The target was a PqqD family protein from Bacillota, possibly one domain of a longer sequence. The starting design was a 71-residue minibinder. Its model did not settle on a dependable placement against the target, so no individual contact could be assigned to it at the outset. This report describes computed structures and predicted binding effects; nothing in it was measured.

Target sequence: MYKLNSNFKVDYVGSQIYLRSNSSINGQAVLLNESSQLIVKLLEIGADINQLAQALAKEYALELQDAKSDILDFVQELMEAGLVEALD

Starting design: MKIYILEYSLDKDGNPEFSPANPKGVKKLIVERISDDYATATLITKDGEVYTLRNDISKPESSIKLIQSNQ

Predicted complex (target, then binder):
Amino acid sequence: MYKLNSNFKVDYVGSQIYLRSNSSINGQAVLLNESSQLIVKLLEIGADINQLAQALAKEYALELQDAKSDILDFVQELMEAGLVEALD
Amino acid sequence: MKIYILEYSLDKDGNPEFSPANPKGVKKLIVERISDDYATATLITKDGEVYTLRNDISKPESSIKLIQSNQ
């Protein structure tokens, strides 16, 4: 199960996302394309790899295994960036 | 699927200064101050995608709202 880090807020108007900065004046902005928006919306409530892959495959008419490979790569990038965390 | 992360701070004149935290795939970043309260950053990717970010620089905790321009 993976979930968007609670320090981030998603704006669902267009390709917008909000970041809540830590206590400093520095911050982060996250730019998403349309397929990333689809997946991040699911991650707001929490999803496993199969759920994310099924949603991507349905939306973009992909083979499920191809969608799963894309999802694994994407989730890894989000975790490395601190945007997503694994839930127990 | 793609994300680009920008790090920002205010320079000594109060203007936002954006830089890619993960520069892979970034061709160009343009920053423009709109008003005392807002600035934009335009990110152009090597794939030709254009992203526009509007930053509310009047807020110390910086809410960043990204608006992807059409094509």
């Amino acid at each position: 199960m993976y979930k968007l880090n609670s320090n981030f807020k998603v704006d669902y108007v267009g390709s917008q996302i909000y970041l809540r900065s830590n206590s400093s004046i520095n911050g982060q902005a996250v730019l998403l394309n349309e397929s990333s928006q689809l997946i991040v919306k699911l991650l707001e409530i929490g999803a496993d790899i199969n759920q994310l892959a099924q949603a991507l495959a349905k939306e973009y008419a992909l083979e499920l295994q191809d969608a799963k490979s894309d999802i694994l790569d994407f989730v890894q990038e989000l975790m490395e960036a601190g945007l997503v965390e694994a839930l127990d | 699927m793609k994300i680009y992360i920008l790090e920002y701070s205010l320079d000594k004149d109060g203007n936002p200064e954006f830089s890619p935290a993960n520069p892979k795939g970034v061709k160009k970043l343009i920053v423009e101050r709109i008003s005392d309260d807002y600035a934009t950053a335009t990110l152009i990717t090597k794939d030709g995608e254009v992203y526009t970010l509007r930053n509310d620089i009047s807020k110390p905790e910086s809410s960043i709202k990204l608006i992807q321009s059409n094509q």

Each candidate below carried two replacements and was compared with the parent sequence, meaning the best design up to that point.

### Candidate 1: Glu7Arg + Glu61Thr

Glu7 lay on the binder's first strand and Glu61 in a loop. Their partners on the target were unknown, because the parent sequence had no trustworthy pose. The pair of replacements was predicted to impair binding, and the parent sequence was retained. The variant was placed no more reliably, so the contacts offer no explanation.

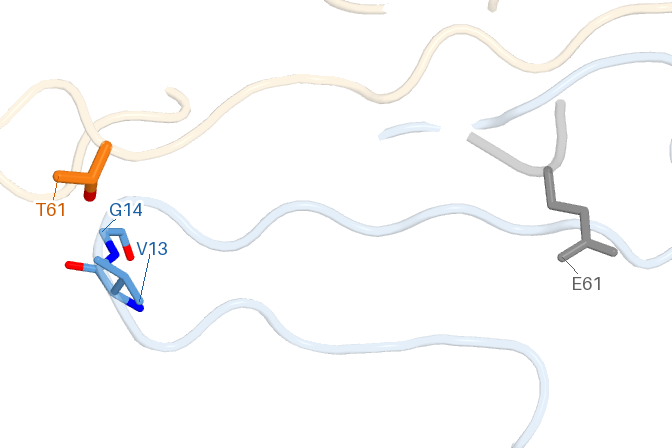
Close-up of Glu61Thr, with the old side chain in gray, the new one in orange and target residues Val13 and Gly14 in blue. The close-ups each come from a single predicted structure, whose polar contacts are dashed; the text counts only contacts that most of the models share.

### Candidate 2: Tyr51Phe + Lys65Glu

Tyr51 sat on strand 5 and Lys65 on strand 6, again with no reliable contacts to report. Together, the replacements were predicted to improve binding strongly, and the double variant became the parent sequence. Phe51 now packed against target Leu31 and Leu32, while Glu65 only grazed target Tyr18. A plausible reason is that phenylalanine, lacking tyrosine's hydroxyl, suits an apolar leucine surface, although the share owed to Lys65Glu is unknown.

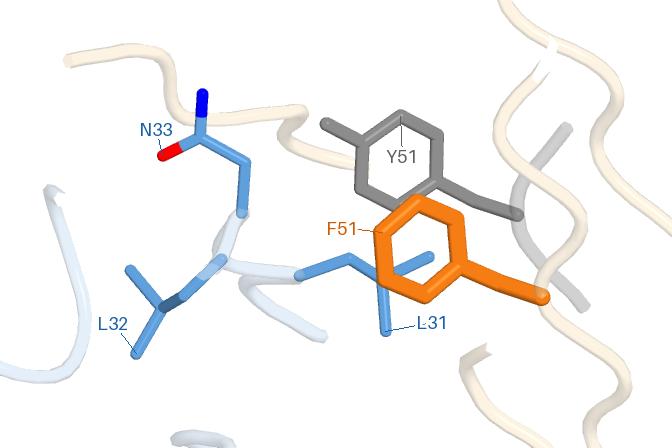
Close-up of Tyr51Phe near target residues Leu31, Leu32 and Asn33.

### Candidate 3: Tyr8Arg + Glu49Ala

Tyr8, on strand 1, paired backbone to backbone with target Gly27 and packed against Gly27 and Gln28. Glu49, on strand 5, came only marginally close to target Asn33. The predicted effect was strongly negative, and the parent sequence stayed in place. The variant lost its well-defined placement, so its new contacts cannot be listed. Loss of the aromatic ring at position 8 may have contributed.

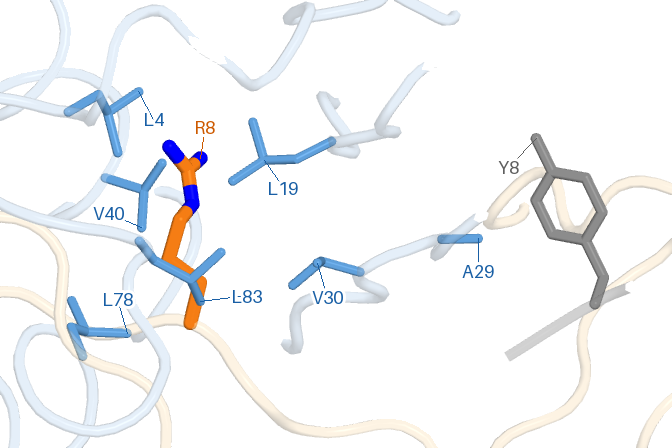
Close-up of Tyr8Arg, with the variant laid onto the parent's pose, near target residues Leu4, Leu19, Ala29, Val30, Val40, Leu78 and Leu83.

### Candidate 4: Phe51Val + Ile64Arg

Phe51 packed on target Leu31 and Leu32. Ile64, on strand 6, made light contact with target Tyr18, Arg20 and Ala29. This combination was expected to reduce affinity greatly and was not carried forward. Val51 kept only a faint contact with the two leucines, and Arg64 moved against target Tyr12. Binder Tyr8 gained hydrogen bonds to Ser21 and the backbone of Ser23, plus packing on Asn26, but Ser9 lost Asn26 and Leu66 lost Tyr18. Valine is smaller than phenylalanine and probably covered the leucines less well.

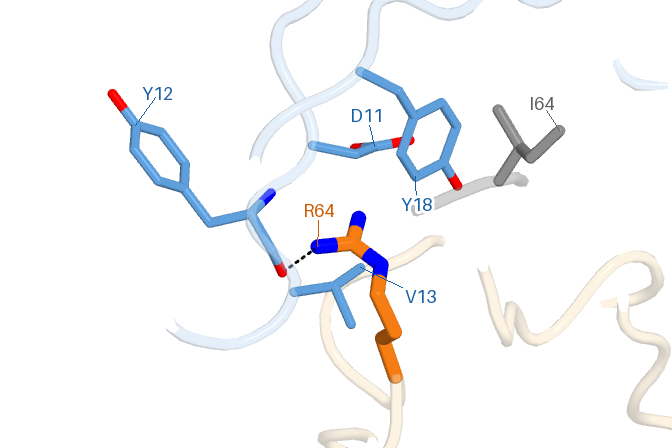
Close-up of Ile64Arg, with the old binder laid onto the new pose, near target residues Asp11, Tyr12, Val13 and Tyr18.

### Candidate 5: Lys2Glu + Leu6Phe

Lys2, in the N-terminal loop, used its backbone to bond with target Asn33 and Ser36. Leu6, on strand 1, paired through its backbone with target Ala29 and packed on Leu31. Binding was predicted to be impaired, so the parent sequence remained unchanged. Glu2 kept every backbone bond, and Phe6 kept its pairing but not the Leu31 contact. Glu7 gained a hydrogen bond and packing on Gln28, whereas Tyr8 lost its packing on Gly27 and Gln28, and Ser9 lost Asn26. The weakened aromatic contact at Tyr8 may be part of the cause.

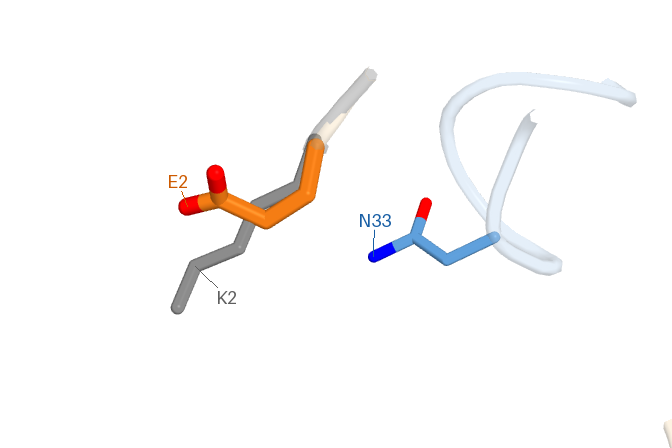
Close-up of Lys2Glu near target residue Asn33.

### Candidate 6: Glu7Asn + Glu61Asp

Glu7 made only slight contact with target Gly27 and Gln28, while Glu61 packed on target Ser24. The predicted effect of the two replacements was positive, and they were carried into a new parent sequence. Asn7 formed a hydrogen bond to Gln28; Asp61 held Ser24 more loosely than glutamate had. A neutral, polar asparagine plausibly suits the neutral, polar glutamine opposite, but the pair was not tested separately.

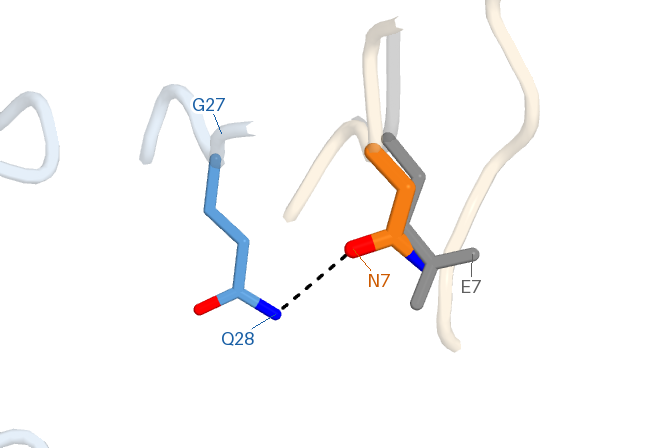
Close-up of Glu7Asn near target residues Gly27 and Gln28.

### Candidate 7: Ala21Pro + Ser69Lys

Ala21, in a loop, had no lasting contact with the target. Ser69, on strand 6, hydrogen bonded to target Gln16. The candidate was predicted to impair binding, and the parent sequence was kept. Lys69 packed on Gln16 and formed a salt bridge with target Glu34, and Tyr4 gained packing on Leu31. Against that, Leu43 lost Leu31, and the backbone of Ile64 lost its bond to Tyr18. The new salt bridge apparently did not make up for the lost hydrogen bonds.

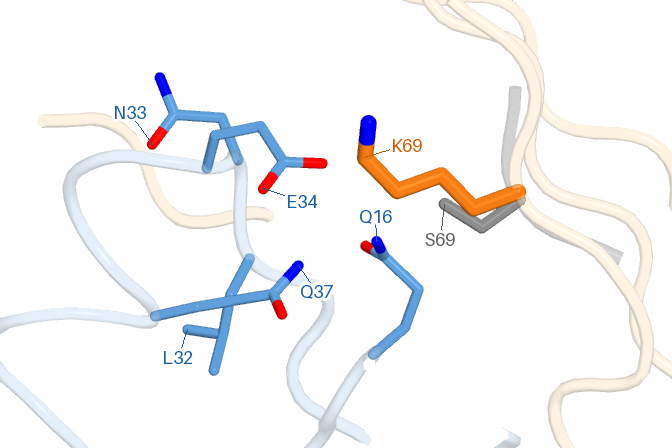
Close-up of Ser69Lys near target residues Gln16, Leu32, Asn33, Glu34 and Gln37.

### Candidate 8: Lys2Gln + Leu66Ile

Lys2 still bonded to target Asn33 and Ser36 through its backbone. Leu66, on strand 6, packed on target Tyr18 and bonded to it through its own backbone. These replacements were expected to reduce affinity, leaving the parent sequence as it was. Gln2 preserved the backbone bonds. Ile66 packed on both Val13 and Tyr18 but gave up its backbone bond, and Ser69 lost its bond to Gln16, while Tyr4 gained packing on Leu31. The missing hydrogen bonds may have outweighed the added packing.

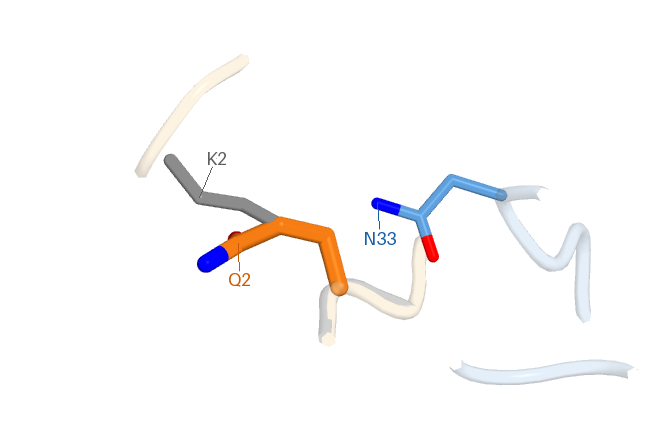
Close-up of Lys2Gln near target residue Asn33.

### Candidate 9: Leu43Phe + Glu65Asp

Leu43, on strand 4, packed on target Leu31, and Glu65 lightly touched target Tyr18. Binding was predicted to be severely impaired, and neither replacement was adopted. Phe43 still packed on Leu31, Asp65 lost its slight contact, and Tyr8 gained packing on Ser24. These small changes do not explain so large a drop.

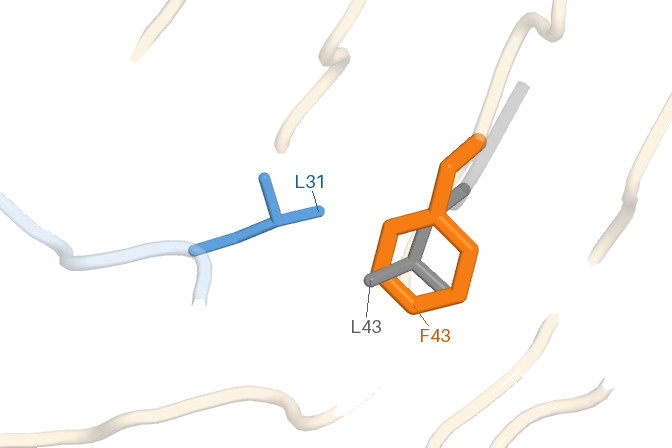
Close-up of Leu43Phe near target residue Leu31.

### Candidate 10: Met1Leu + Tyr4Ser

Met1 packed among target Ser35, Ser36, Ile39, Leu56, Asp70, Ile71 and Phe74. Tyr4, on strand 1, paired through its backbone with target Leu31. The predicted effect was strongly negative, and the parent sequence was retained. Leu1 gained a backbone bond to Ser35 but no longer packed on Ile39 or Ile71. Ser4 kept its backbone pairing, and Ser69 lost its bond to Gln16. Leucine is shorter than methionine, which may explain its reduced reach among the apolar residues.

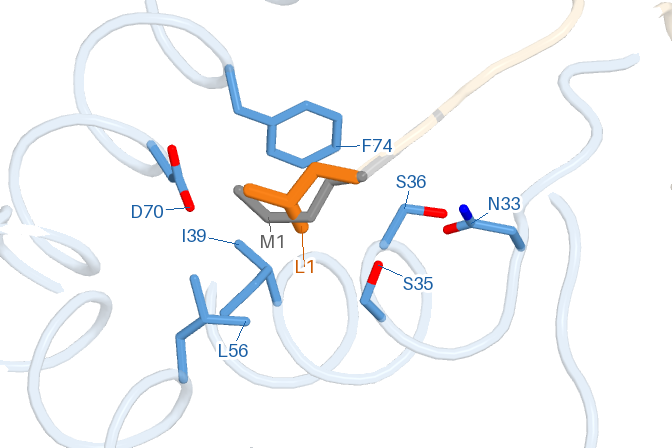
Close-up of Met1Leu near target residues Asn33, Ser35, Ser36, Ile39, Leu56, Asp70 and Phe74.

### Candidate 11: Asn55Tyr + Ile57Lys

Asn55, on strand 5, and Ile57, in the following loop, both lacked a stable partner on the target. The double replacement was predicted to improve binding and became the parent sequence. The side chain of Tyr55 hydrogen bonded to the backbone of target Ile25, Lys57 remained without a partner, and Tyr4 gained packing on Leu31. Tyrosine's greater size may have let it reach the target, though any contribution from Lys57 is unresolved.

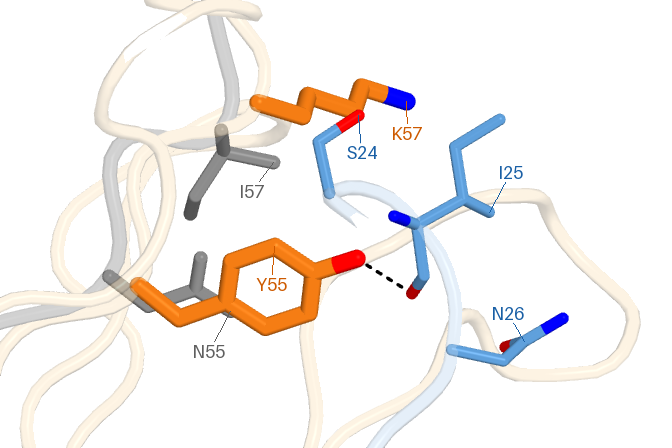
Close-up of Asn55Tyr and Ile57Lys near target residues Ser24, Ile25 and Asn26.

### Candidate 12: Asn7Glu + Phe51Tyr

Asn7 hydrogen bonded to target Gln28, and Phe51 packed on target Leu31 and Leu32. Restoring the starting residues at both positions was predicted to impair binding, so the parent sequence stood. Glu7 was left with faint contacts to Gly27 and Gln28, while Tyr51 still packed on both leucines. Contacts of Tyr4 with Leu31 and of Tyr8 and Tyr55 with Ile25 also disappeared. The lost bond to Gln28 is one likely factor, as glutamate brings a charge that neutral glutamine does not balance.

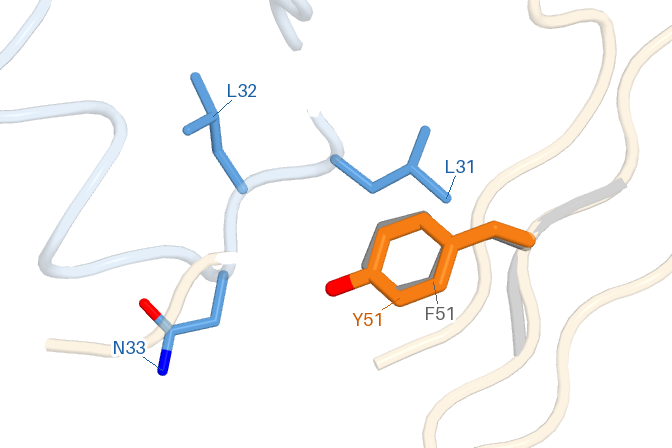
Close-up of Phe51Tyr near target residues Leu31, Leu32 and Asn33.

### Candidate 13: Leu43Phe + Ile64Trp

Leu43 packed on target Leu31, and Ile64 packed on target Arg20. The combination was expected to reduce affinity greatly and was set aside. Phe43 maintained its contact, but Trp64 only skimmed Tyr18 and Arg20. Leu6 gained packing on Leu31, whereas Tyr8 lost its packing on Ile25 and Tyr55 its hydrogen bond there. Tryptophan may simply be too large for the space isoleucine occupied.

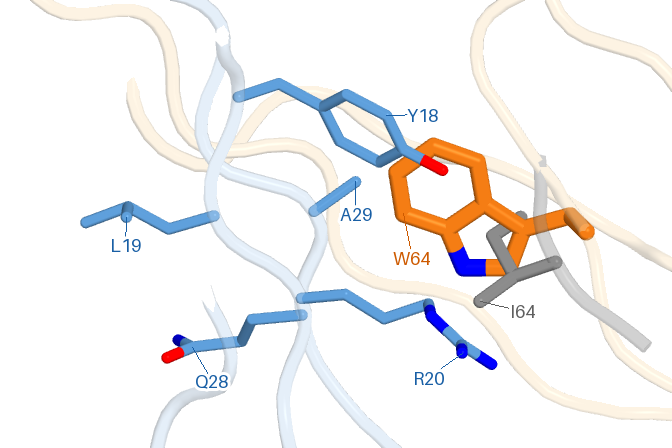
Close-up of Ile64Trp near target residues Tyr18, Leu19, Arg20, Gln28 and Ala29.

### Candidate 14: Met1Arg + Tyr8Arg

Met1 filled the largely apolar site described above and also bonded to target Ser35 through its backbone. The side chain of Tyr8 bonded to the backbone of target Ser23 and packed on Ile25, Asn26, Gly27 and Gln28, while its backbone paired with Gly27. Binding was predicted to be severely impaired, and the parent sequence was kept. Arg1 retained only weak contacts with Asn33 and Glu77. Arg8 bonded to the backbones of Ser23, Ser24 and Ile25 and kept the Gly27 pairing, but packed only on Asn26. Ile64 gained Gln28 and Ala29; Lys2 lost a backbone bond to Asn33, Ile3 lost Val30 and Leu10 lost Ile25. A charged arginine is probably a poor substitute for methionine among apolar residues.

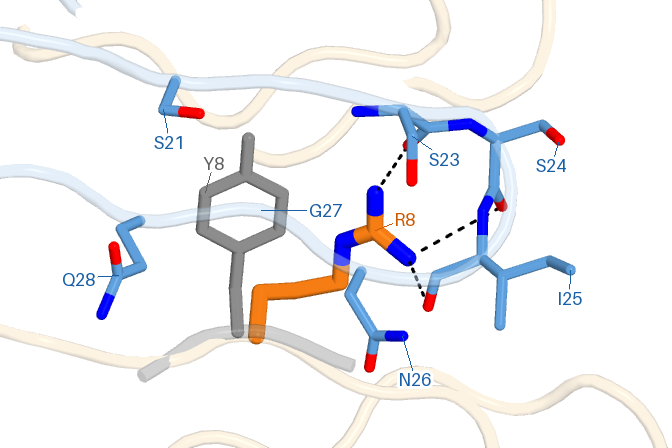
Close-up of Tyr8Arg near target residues Ser21, Ser23, Ser24, Ile25, Asn26, Gly27 and Gln28.

### Candidate 15: Ser9Thr + Leu66Lys

Ser9, on strand 1, lightly touched target Ile25 and Asn26. Leu66 packed on target Val13 and Tyr18 and held its backbone bond to Tyr18. The predicted effect was strongly negative, and the parent sequence was unchanged. Thr9 behaved like serine, and Lys66 kept all its contacts while adding a hydrogen bond to Gln16; Gln68 gained packing on Val13. The contacts show no loss, although placing a charge beside apolar Val13 may carry a cost.

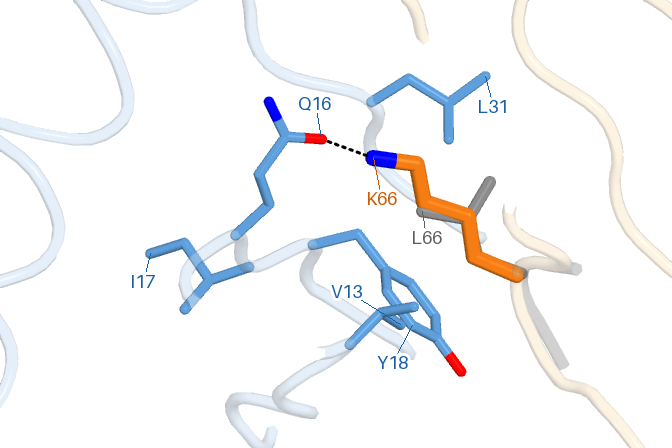
Close-up of Leu66Lys near target residues Val13, Gln16, Ile17, Tyr18 and Leu31.

### Candidate 16: Tyr8Thr + Asp61Gln

Tyr8 had the same bonds and packing as before Candidate 14, and Asp61 lay at the margin of target Arg20. Affinity was expected to be reduced, and the replacements were not carried forward. Thr8 kept the backbone pairing with Gly27 and added a side-chain bond to that residue's backbone, but lost the Ser23 bond and the packing. Gln61 slightly touched Arg20 and Ser24. The small, non-aromatic threonine probably could not replace the tyrosine ring.

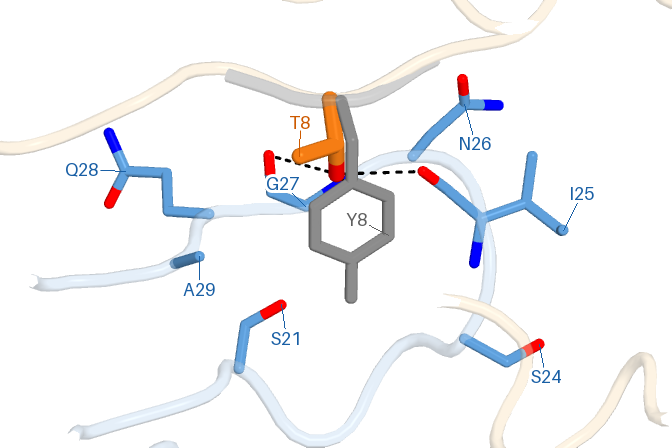
Close-up of Tyr8Thr near target residues Ser21, Ser24, Ile25, Asn26, Gly27, Gln28 and Ala29.

### Candidate 17: Leu43Tyr + Ile67Ala

Leu43 packed on target Leu31, while Ile67, on strand 6, had no steady partner. The pair was predicted to impair binding severely, and the parent sequence remained. Tyr43 still packed on Leu31, and Ala67 made no lasting contact. Leu10 gained backbone pairing with Ile25, and Asp61 a backbone bond to Arg20, but Tyr55 lost its bond to Ile25. That single loss seems too small to account for the result.

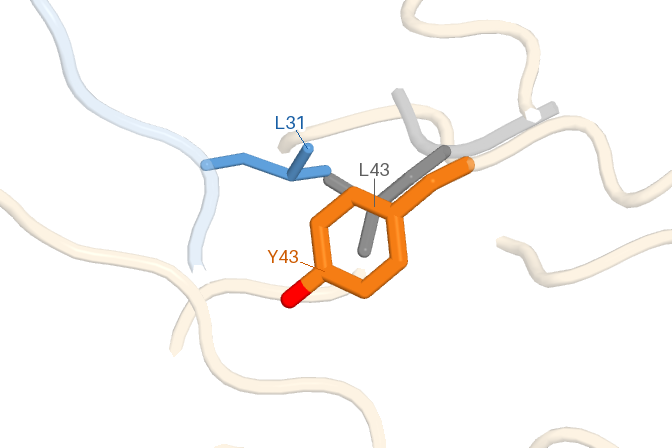
Close-up of Leu43Tyr near target residue Leu31.

### Candidate 18: Ile5Phe + Ile67Asn

Ile5, on strand 1, packed on target Gln28 and Val30; Ile67 again had no steady partner. A large loss of affinity was expected, and the parent sequence was retained. Phe5 kept Val30 and reached Ala81 and Leu83, but left Gln28. Asn67 just met Val13, from which Leu66 withdrew. Ile3 gained Glu77, Tyr8 a bond to the backbone of Ser21, and Tyr55 packing on Ile25. The bulk of phenylalanine may have disturbed the fit along this strand.

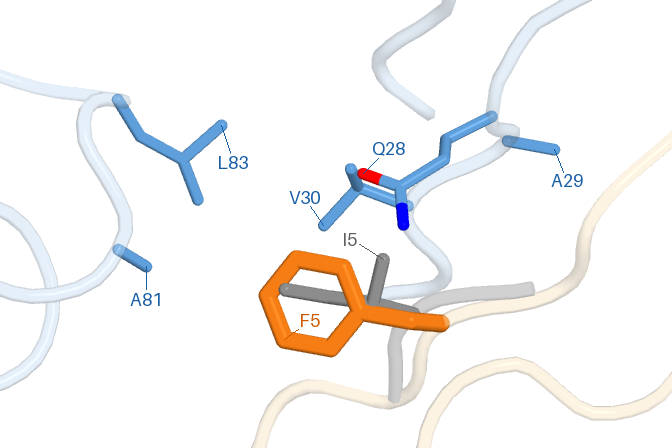
Close-up of Ile5Phe near target residues Gln28, Ala29, Val30, Ala81 and Leu83.

### Candidate 19: Tyr8Gln + Ser69Leu

Tyr8 still combined its bond to the backbone of target Ser23 with broad packing and the Gly27 pairing, and Ser69 hydrogen bonded to target Gln16. Binding was predicted to be impaired, so the parent sequence was kept. Gln8 retained the pairing but packed only on Gly27, and Leu69 packed on Gln16 without a hydrogen bond. Ser63 gained a bond to Arg20, and Ile64 gained Gly27 and Gln28; Tyr4 and Leu43 lost Leu31, and Leu10 lost Ile25. Losing the aromatic ring at position 8 is again a reasonable explanation.

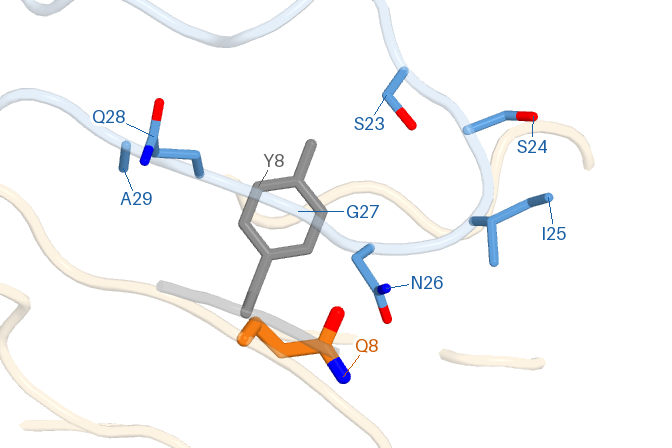
Close-up of Tyr8Gln near target residues Ser23, Ser24, Ile25, Asn26, Gly27, Gln28 and Ala29.

### The best design

The best design was the parent sequence established by Candidate 11. It differed from the start by Glu7Asn, Tyr51Phe, Asn55Tyr, Ile57Lys, Glu61Asp and Lys65Glu. It was predicted to bind far better than the starting design, with a well-defined modelled interface.

Final sequence: MKIYILNYSLDKDGNPEFSPANPKGVKKLIVERISDDYATATLITKDGEVFTLRYDKSKPDSSIELIQSNQ

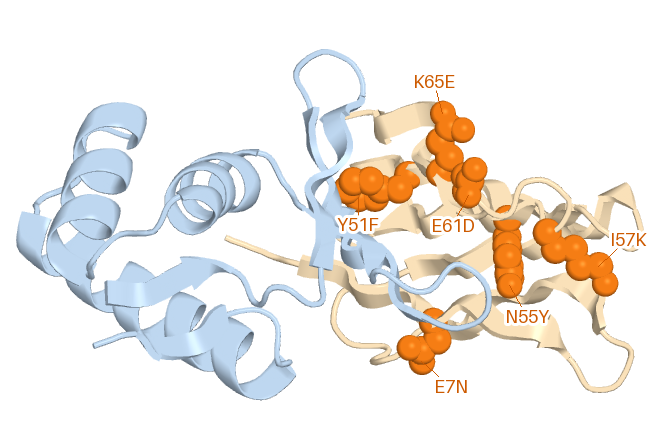
The whole final complex, with the target in pale blue, the binder in pale orange and the side chains that differ from the start shown as orange spheres.

### What this target wants from a binder

The predictions favor a binder whose first strand pairs, backbone to backbone, with the target strand running through Gly27, Ala29 and Leu31. Side chains then secure the ends and faces of that pairing. Because every candidate combined two replacements, the lessons for single positions remain tentative.

Position 1 favors a long, flexible, apolar side chain such as methionine; leucine and arginine both accompanied large predicted losses. Position 8 favors tyrosine, since arginine, threonine and glutamine all accompanied losses even where the backbone pairing survived. Position 7 favors neutral, polar asparagine facing Gln28, over glutamate.

Around target Leu31 and Leu32, the predictions favor phenylalanine at position 51 and leucine at position 43. Phenylalanine or tyrosine at 43 accompanied large losses that the contacts do not explain. Isoleucine is preferred at positions 5 and 64, and leucine at 66, where even isoleucine accompanied a loss. Serine at 69 suits Gln16, and tyrosine at 55 can reach the backbone of Ile25.

The main things to avoid are charge in the apolar site around Met1, loss of the Tyr8 ring, and extra bulk where an aliphatic side chain already fits. A new salt bridge or hydrogen bond should not be assumed to repay the loss of established contacts.